Side-chain changes at a nanobody interface with a bacterial HEAT repeat protein

The target is a bacterial HEAT repeat domain-containing protein: MARQSPGHATFPLLVMTMPSILSKLEGGDRRSIGRSNEVVAEVLAEPKLFSALFAGLFIENPVVRARAADAVEKISVIHPEYLRPYRVKLVGELARCEQKEVRWHVAQMLPRLGWNTREQQEVYAILTGYLCDSSSIVKTFAIQALVDLTAQAPELRLAVLQQLKKLTVIGTPAMKARSRKLLVELSGSTGLPARSAKGRRDG

The starting binder is a nanobody, numbered sequentially along its chain: QVQLVESGGGLVQAGGSLRLSCAASGFTNDDYVSYWYRQAPGKEREWVAAIELSEGLTEYADSVKGRFTISRDNAKNTVYLQMNSLKPEDTAVYYCYVLKNGYYWGQGTQVTVSA

Modelled complex:
């Protein structure tokens, strides 16, 4: 019965052997990305390394956590499917991570995953919570992420429009500017056909 | 405690009309969006219409545009779905749904459209 704790599989939590990819993310000021771009290139060349990189989000060193989050986020622009095994962690402990650098990368990544209707409501709740975040960077990325989420969840469009309208009045200057821009973009995507003379052909 | 109670379902012939109601209680303000969803037997629940309660902006699924109208009476804390030109494919359980700080579903009301 009491042969070992429920955490016997703690070897992933024990940093007994830090993967070499994570060691490249050590050192220096946490505001710099360090060798994050180098790590991105390595994982793109060898996708098996992604799981080791993702584990960096759970390491005790906050510099490594921030740089790992940056690298994971950049990779997910190209390969959003690499995030699928980590969906539960992304909406769970990572979304609630006390480190703002992790949260602002989570905000960007959440809409890149496909979610069913129930999960979209959960993601919406996380992102709207971020609009009240202590970090202005988290808030700003959450605004963009809410708009991005509507691509897969058109039923959320009115709720997102409501949020953008409020933020044009009560947000920080950066939030107001971003919200005005996105409000125009989102309003134009649903009811006004591009057949009026201003349709864009090339993106 | 938040509660959503739908009513107004029933049996109607194709081409007919029904009006569904969703009475809401337990919300402190009108700063949210209310929805109608429906679920036909053996199918997934699908979105039908939405209304933002503070300004009254509405949106509709393509399959119901021009036939269905969502509206509100904030004094009664009630949202309505007026369904005109009903078709047999509109047969479903219709659910009221609110997205705010959480998500809330009503019990559903049956709409049956006979050919």
């Amino acid at each position: 019965m009491a042969r070992q704790s429920p955490g016997h599989a703690t070897f992933p939590l024990l940093v007994m052997t830090m993967p070499s990819i994570l060691s490249k993310l050590e050192g220096g000021d946490r505001r710099s990305i360090g060798r994050s771009n180098e790590v991105v290139a390595e994982v793109l060349a060898e996708p098996k390394l992604f799981s080791a990189l993702f584990a960096g989000l759970f390491i005790e060193n906050p510099v490594v956590r921030a740089r790992a989050a940056d690298a994971v986020e950049k990779i997910s622009v190209i390969h959003p499917e690499y995030l699928r095994p980590y969906r539960v962690k992304l909406v769970g402990e990572l979304a609630r991570c006390e480190q703002k650098e992790v949260r602002w990368h989570v905000a960007q990544m959440l809409p890149r995953l496909g979610w069913n209707t129930r999960e979209q409501q959960e993601v919406y709740a996380i992102l709207t919570g971020y609009l009240c975040d202590s970090s202005s960077i988290v808030k700003t990325f959450a605004i963009q992420a809410l708009v991005d989420l509507t691509a897969q969840a058109p039923e959320l469009r009115l709720a997102v429009l409501q949020q953008l309208k409020k933020l044009t009045v009560i947000g920080t200057p950066a939030m107001k500017a971003r919200s005005r821009k996105l409000l125009v973009e989102l309003s134009g995507s649903t009811g006004l056909p591009a057949r009026s003379a201003k349709g864009r052909r090339d993106g | 405690q938040v509660q959503l109670v739908e009513s107004g379902g029933g049996l109607v012939q194709a081409g007919g009309s029904l009006r569904l109601s969703c009475a809401a209680s337990g919300f402190t303000n009108d700063d949210y969006v209310s929805y109608w969803y429906r679920q036909a037997p053996g199918k997934e629940r699908e979105w039908v219409a939405a209304i933002e309660l503070s300004e009254g902006l509405t949106e509709y699924a393509d399959s119901v545009k021009g036939r269905f109208t969502i509206s509100r009476d904030n004094a009664k804390n009630t949202v309505y779905l007026q369904m005109n030109s009903l078709k047999p494919e509109d047969t479903a359980v219709y659910y009221c749904y609110v997205l705010k700080n959480g998500y809330y579903w009503g019990q559903g009301t049956q709409v049956t459209v006979s050919a």

All structures and binding outcomes here are model predictions, and experiments might show something different.

The first mutant carries Y103G in the binder's CDR3, removing a tyrosine that only grazes target Gln121. Predicted binding is stronger, and this becomes the running best. Gly103 has no stable target contact and the binder shifts, so losing the bulky ring may let it settle more favorably.

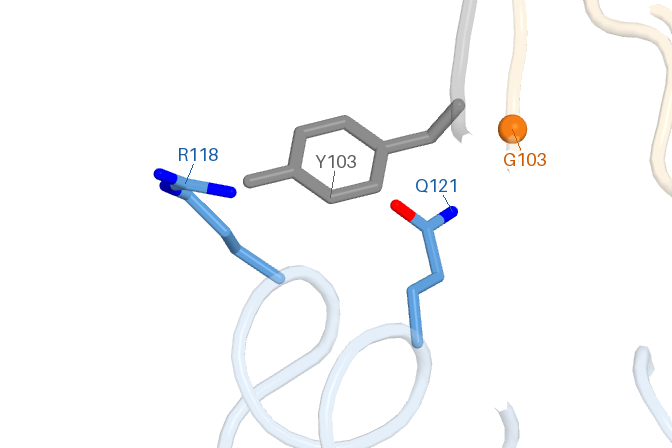
Y103G near target Arg118 and Gln121, with the old side chain gray, the new residue orange and target residues blue. The close-ups each come from a single predicted structure, whose polar contacts are dashed; the text counts only contacts that most of the models share.

Y32M in CDR1 and A50S in CDR2 replace residues in light contact with target Gln162 and Leu158, respectively. The pair comes out behind in the prediction. The mutant cannot be placed reliably on the target, leaving no contacts to explain the loss.

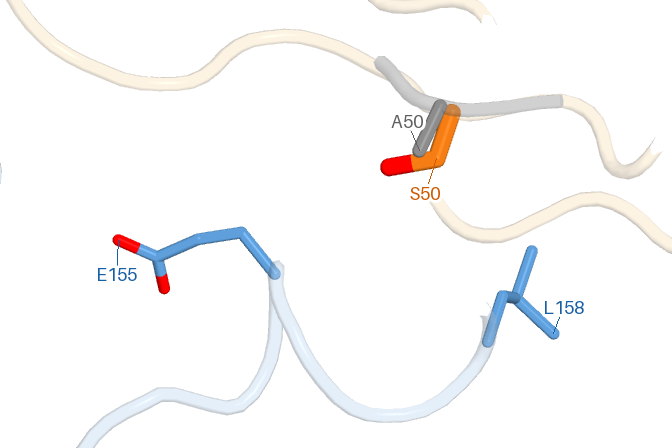
A50S beside target Glu155 and Leu158.

L57Y and L99K alter two binder leucines: Leu57 in CDR2 rests against target Leu158 and Arg195, and Leu99 in CDR3 against target Tyr124. Predicted binding is far weaker, and no dependable pose emerges. A charge in a hydrophobic contact or crowding by the larger ring could each be responsible.

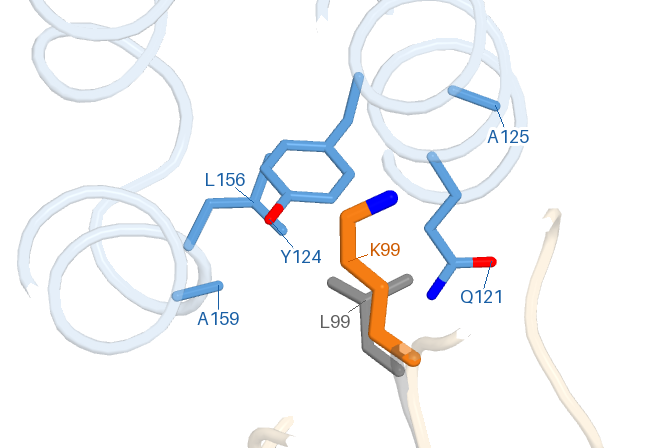
L99K overlaid on the earlier pose, with target Tyr124, Leu156 and Ala159.

Y32K and G56P change binder residues that brush target Gln162 and Arg195, respectively. This mutant falls far behind in the prediction, with its placement uncertain. Since the original contacts are slight, the cause may lie in loop shape, as proline cannot adopt many conformations open to glycine.

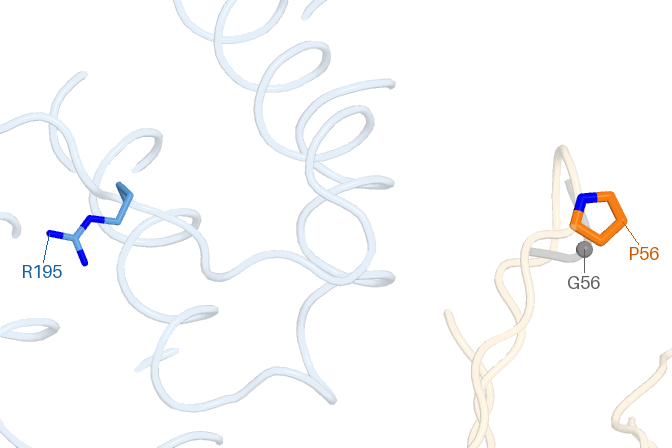
G56P next to target Arg195.

In CDR2, E55R is paired with T58V. Glu55 forms a salt bridge with target Lys165 and a backbone hydrogen bond to target Arg195, while Thr58 lightly touches target Leu158, Pro193 and Arg195. Predicted binding is sharply reduced. The pose is unresolved, but repulsion between the new arginine and Lys165 is a plausible contributor.

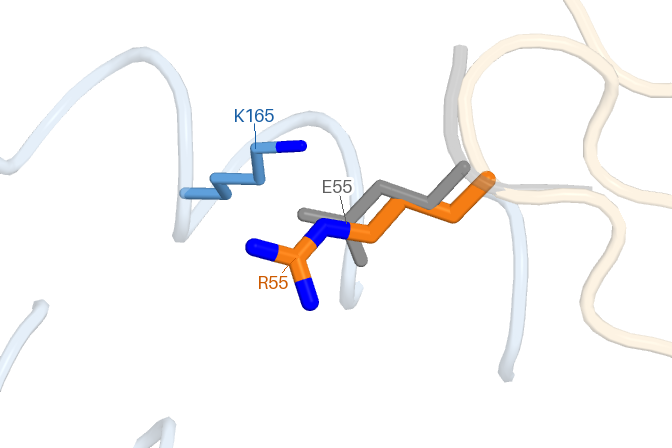
E55R with target Lys165.

D31N and V33T fall in CDR1, where Asp31 makes a salt bridge with target Lys166 and Val33 sits against target Leu158 and Ala159. The modelled interface deteriorates severely, leaving no trustworthy pose. Both changes roughly preserve size, which points to chemistry: the lost charge, a hydroxyl on a hydrophobic patch, or both.

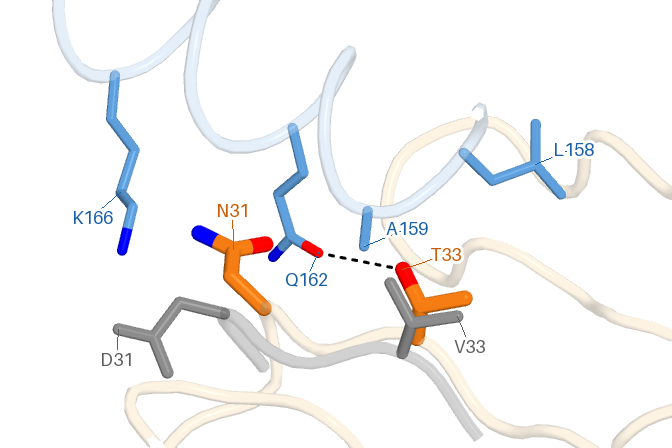
V33T and D31N with target Leu158, Ala159, Gln162 and Lys166.

E52Q and E55D alter two CDR2 glutamates. Glu52 lies against target Leu158 and hydrogen bonds to target Gln162, while Glu55 pairs with target Lys165. The mutant is predicted to bind far more weakly, and its position is ill defined. Neutralizing one acid and shortening the other may leave the lysine without a well-placed partner.

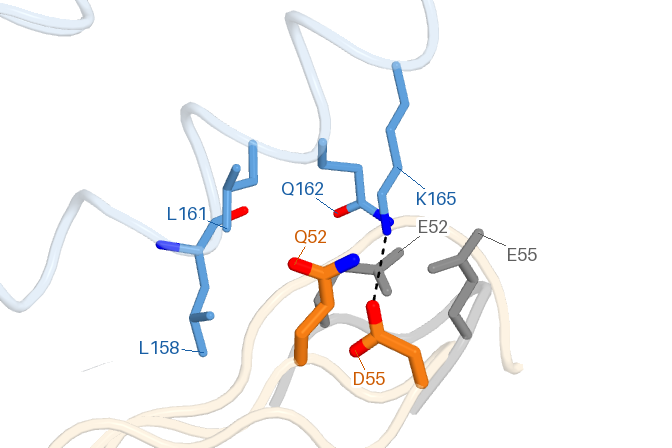
E52Q and E55D with target Leu158, Gln162 and Lys165.

D31E and E55P change the binder's salt-bridge partners for target Lys166 and Lys165, respectively. Predicted binding is weaker. In a shifted pose, Glu31 keeps its bridge, but Pro55 hardly reaches Lys165. Binder Glu52 takes over that lysine and binder Trp47 meets target Pro154, which may cushion the loss.

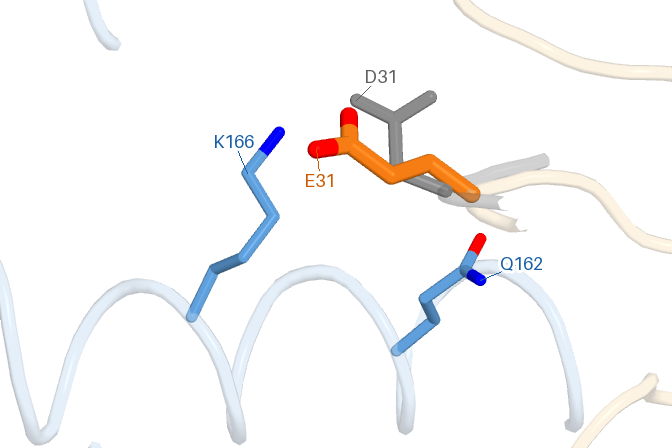
D31E with target Gln162 and Lys166.

D31L replaces the binder aspartate paired with target Lys166, and T58V the threonine that skims target Leu158, Pro193 and Arg195. The mutant comes out behind in the prediction. Val58 gains a backbone-to-backbone hydrogen bond with target Ala194 and lies against it and Ser196, whereas Leu31 merely brushes target Gln162. The lost charge pair may outweigh these gains.

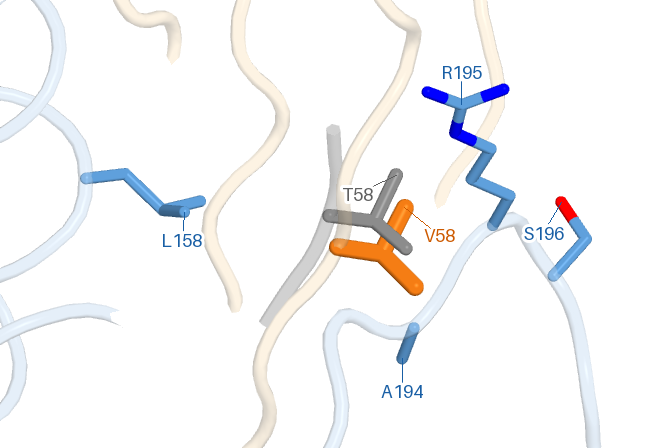
T58V among target Leu158, Ala194, Arg195 and Ser196.

Y35L in CDR1 accompanies S54K in CDR2. Tyr35 leans on target Glu155 and hydrogen bonds to its backbone, and Ser54 grazes target Gln162. Predicted binding is essentially unchanged, and neither change is kept. Leu35 retains the packing without the hydrogen bond, and Lys54 finds no steady partner. The bond may be dispensable, or offset by new contacts from binder Arg45 to target Thr117 and binder Trp105 to target Gln121.

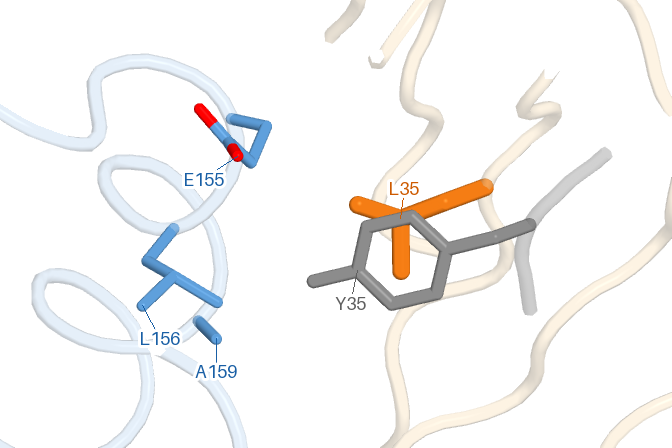
Y35L with target Glu155, Leu156 and Ala159.

N29G replaces a CDR1 asparagine with no lasting target contact, and S54E the serine near target Gln162. The mutant is predicted to bind more tightly, so both changes join Y103G in the running best. Neither new residue holds a target contact, the pose shifts, and binder Asp31 loses its bridge to target Lys166. The contacts do not explain the gain.

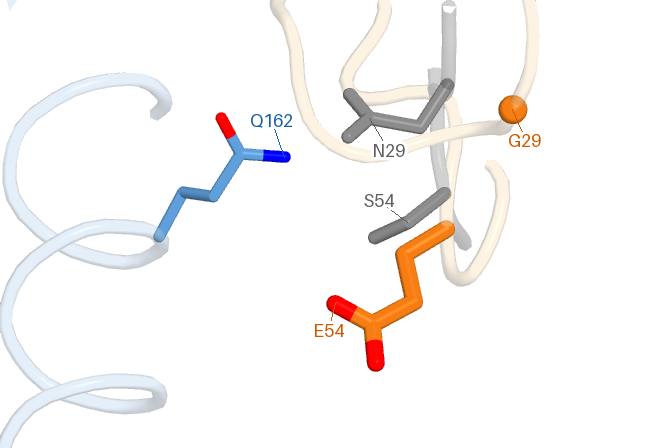
S54E and N29G with target Gln162.

On this background, E55D shortens the binder's partner for target Lys165, and L57S replaces the leucine lying against target Leu158. The modelled interface deteriorates markedly. Asp55 keeps the salt bridge, but Ser57 scarcely reaches Leu158, and added contacts with target Gln162 and Thr117 do not compensate. Either the shorter acid or the lost hydrophobic packing could be at fault.

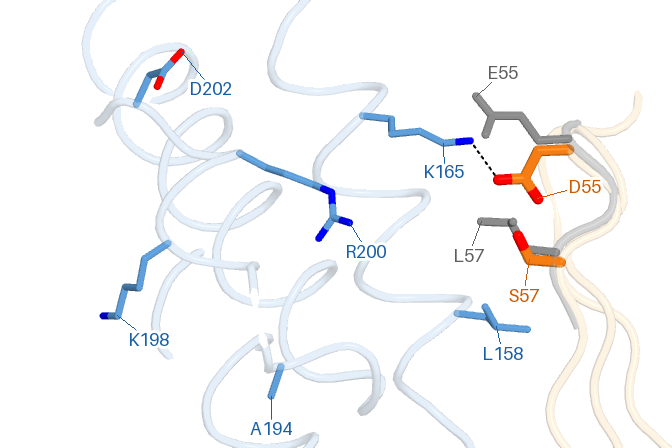
E55D and L57S with target Leu158, Lys165 and Ala194.

D30E and Y35P alter CDR1, where Asp30 lightly touches target Gln162 and Tyr35 holds target Glu155 through packing and a hydrogen bond. Predicted binding is greatly reduced, with no reliable placement. Leucine appears tolerated at position 35, so proline may be distorting the strand, although D30E cannot be excluded.

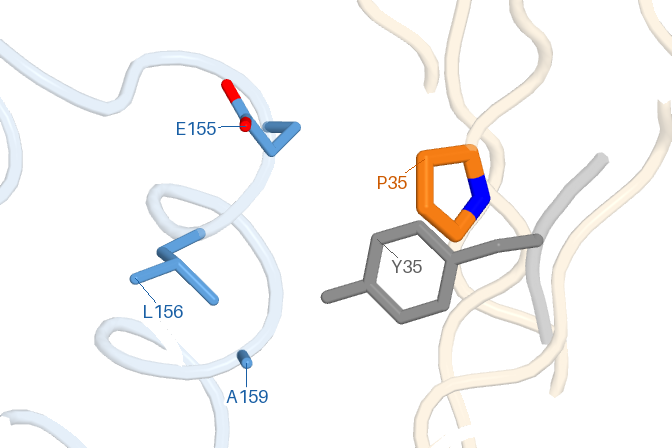
Y35P with target Glu155, Leu156 and Ala159.

E55D alone trims one methylene from the binder side chain paired with target Lys165. It comes out far behind in the prediction. The salt bridge persists, and binder Glu52 gains a hydrogen bond to target Gln162. Charge alone therefore seems insufficient, and glutamate's reach may allow the pairing with less strain. This change could account for much of the loss in the earlier pairs containing it.

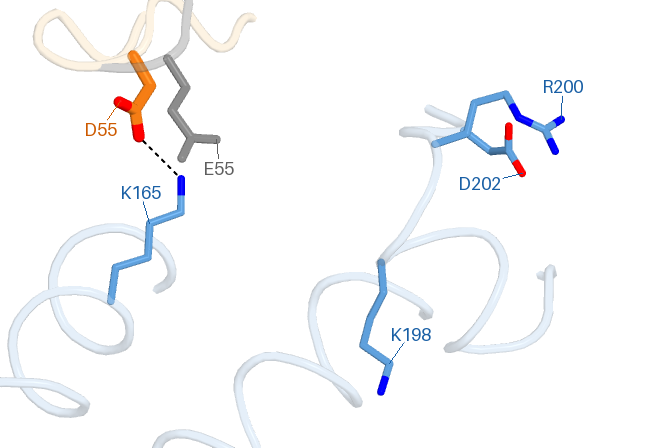
E55D with target Lys165, Lys198, Arg200 and Asp202.

E55W exchanges the same glutamate, the partner of target Lys165, for a large aromatic residue. Predicted binding is much weaker. The binder moves, and Trp55 rests against target Lys165, Leu192 and Pro193, but this packing apparently cannot replace a well-placed charge.

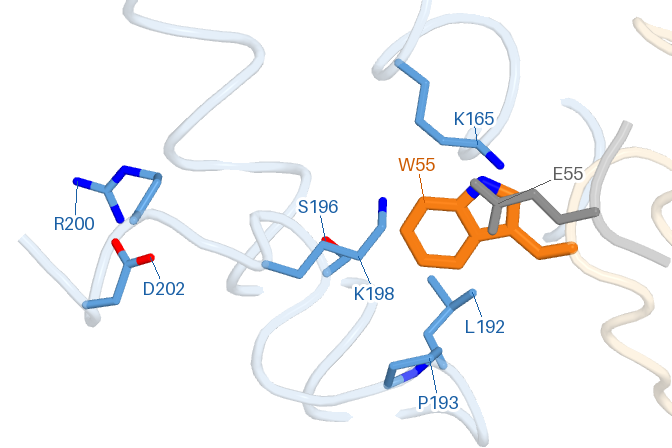
E55W with target Lys165, Leu192 and Pro193.

D31N and V33S alter binder Asp31, now only in passing contact with target Gln162 and Lys166, and Val33, which covers target Leu158 and Ala159. The mutant is predicted to bind far more weakly and has no well-defined pose. A polar residue at position 33 is again suspect, but both such mutants also carry D31N.

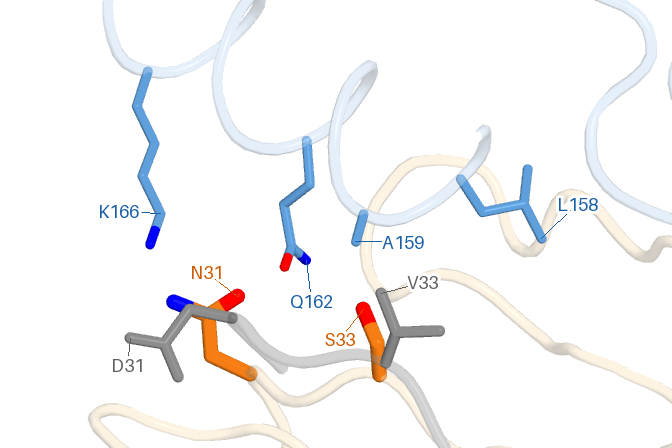
V33S and D31N overlaid on the earlier pose, with target Leu158, Ala159, Gln162 and Lys166.

E55D, at the bridge to target Lys165, is next combined with G102T, at a CDR3 glycine without steady target contact. Predicted binding is reduced. Asp55 keeps the bridge and Thr102 finds no partner, while binder Asp30 and Glu52 gain hydrogen bonds to target Gln162 and binder Asp31 regains target Lys166. The loss is smaller than with E55D alone, suggesting that Thr102 helps indirectly.

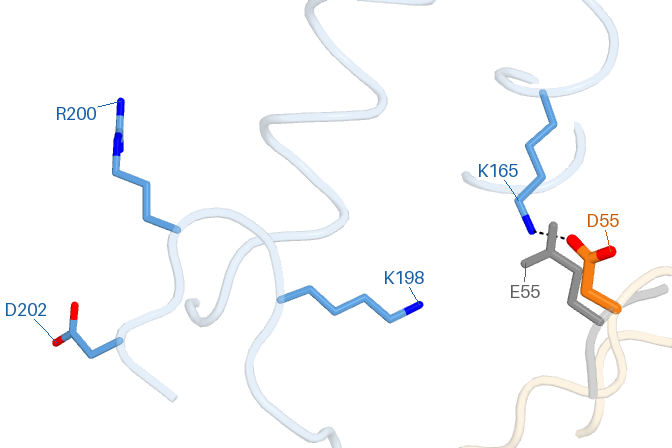
E55D in the double mutant, with target Lys165, Lys198, Arg200 and Asp202.

K100R and G102V replace two CDR3 residues, neither in stable contact with the target. The modelled interface improves, and both changes are kept. Arg100 makes a backbone hydrogen bond to target Tyr124, and Val102 grazes target Ala125. Between them, binder Asn101 settles against target Thr128 with a backbone hydrogen bond, while binder Asp31 recovers its bridge to target Lys166. The loop may be better positioned, though neither change can be credited alone.

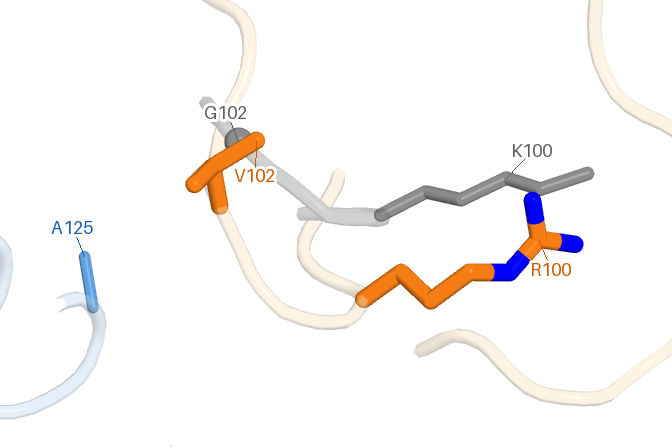
K100R and G102V with target Ala125.

The best design overall carries N29G, S54E, K100R, G102V and Y103G: QVQLVESGGGLVQAGGSLRLSCAASGFTGDDYVSYWYRQAPGKEREWVAAIELEEGLTEYADSVKGRFTISRDNAKNTVYLQMNSLKPEDTAVYYCYVLRNVGYWGQGTQVTVSA

It comes out far ahead of the starting nanobody in the prediction, although its interface is modelled with only moderate confidence.

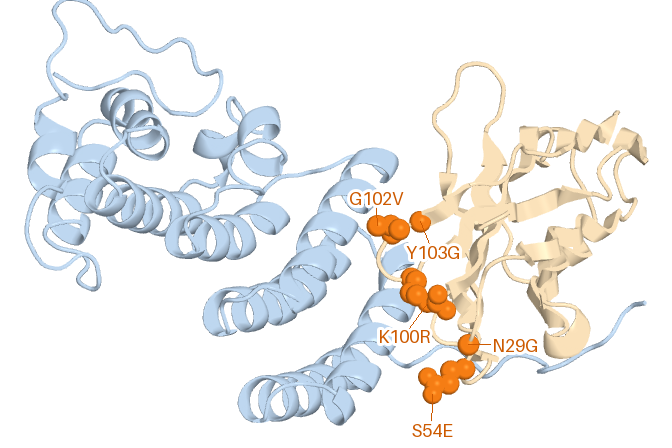
The final complex, with the target pale blue, the binder pale orange and side chains that differ from the start as orange spheres.

The predictions favor a binder that combines hydrophobic packing with acids facing the target's basic helical residues. Binder Val33, Leu57 and Leu99 cover target Leu158, Ala159 and Tyr124, while binder Glu55, Asp31 and Glu59 pair with target Lys165, Lys166 and Arg157, respectively. The clearest preference is for glutamate at position 55, where even aspartate falls well short. The Asp31 bridge seems less essential, and Glu59 is untested. Binder Glu52 adds a hydrogen bond to target Gln162, and position 35 appears to accept tyrosine or leucine against target Glu155.

The predicted gains come from positions with little initial contact: glycine at 103, Gly29 together with Glu54, and Arg100 together with Val102. The predictions disfavor replacing Glu55 and, on the less certain evidence of paired changes, neutralizing Asp31 or Glu52, placing polar or charged side chains at 33, 57 or 99, and introducing proline at 35 or 56.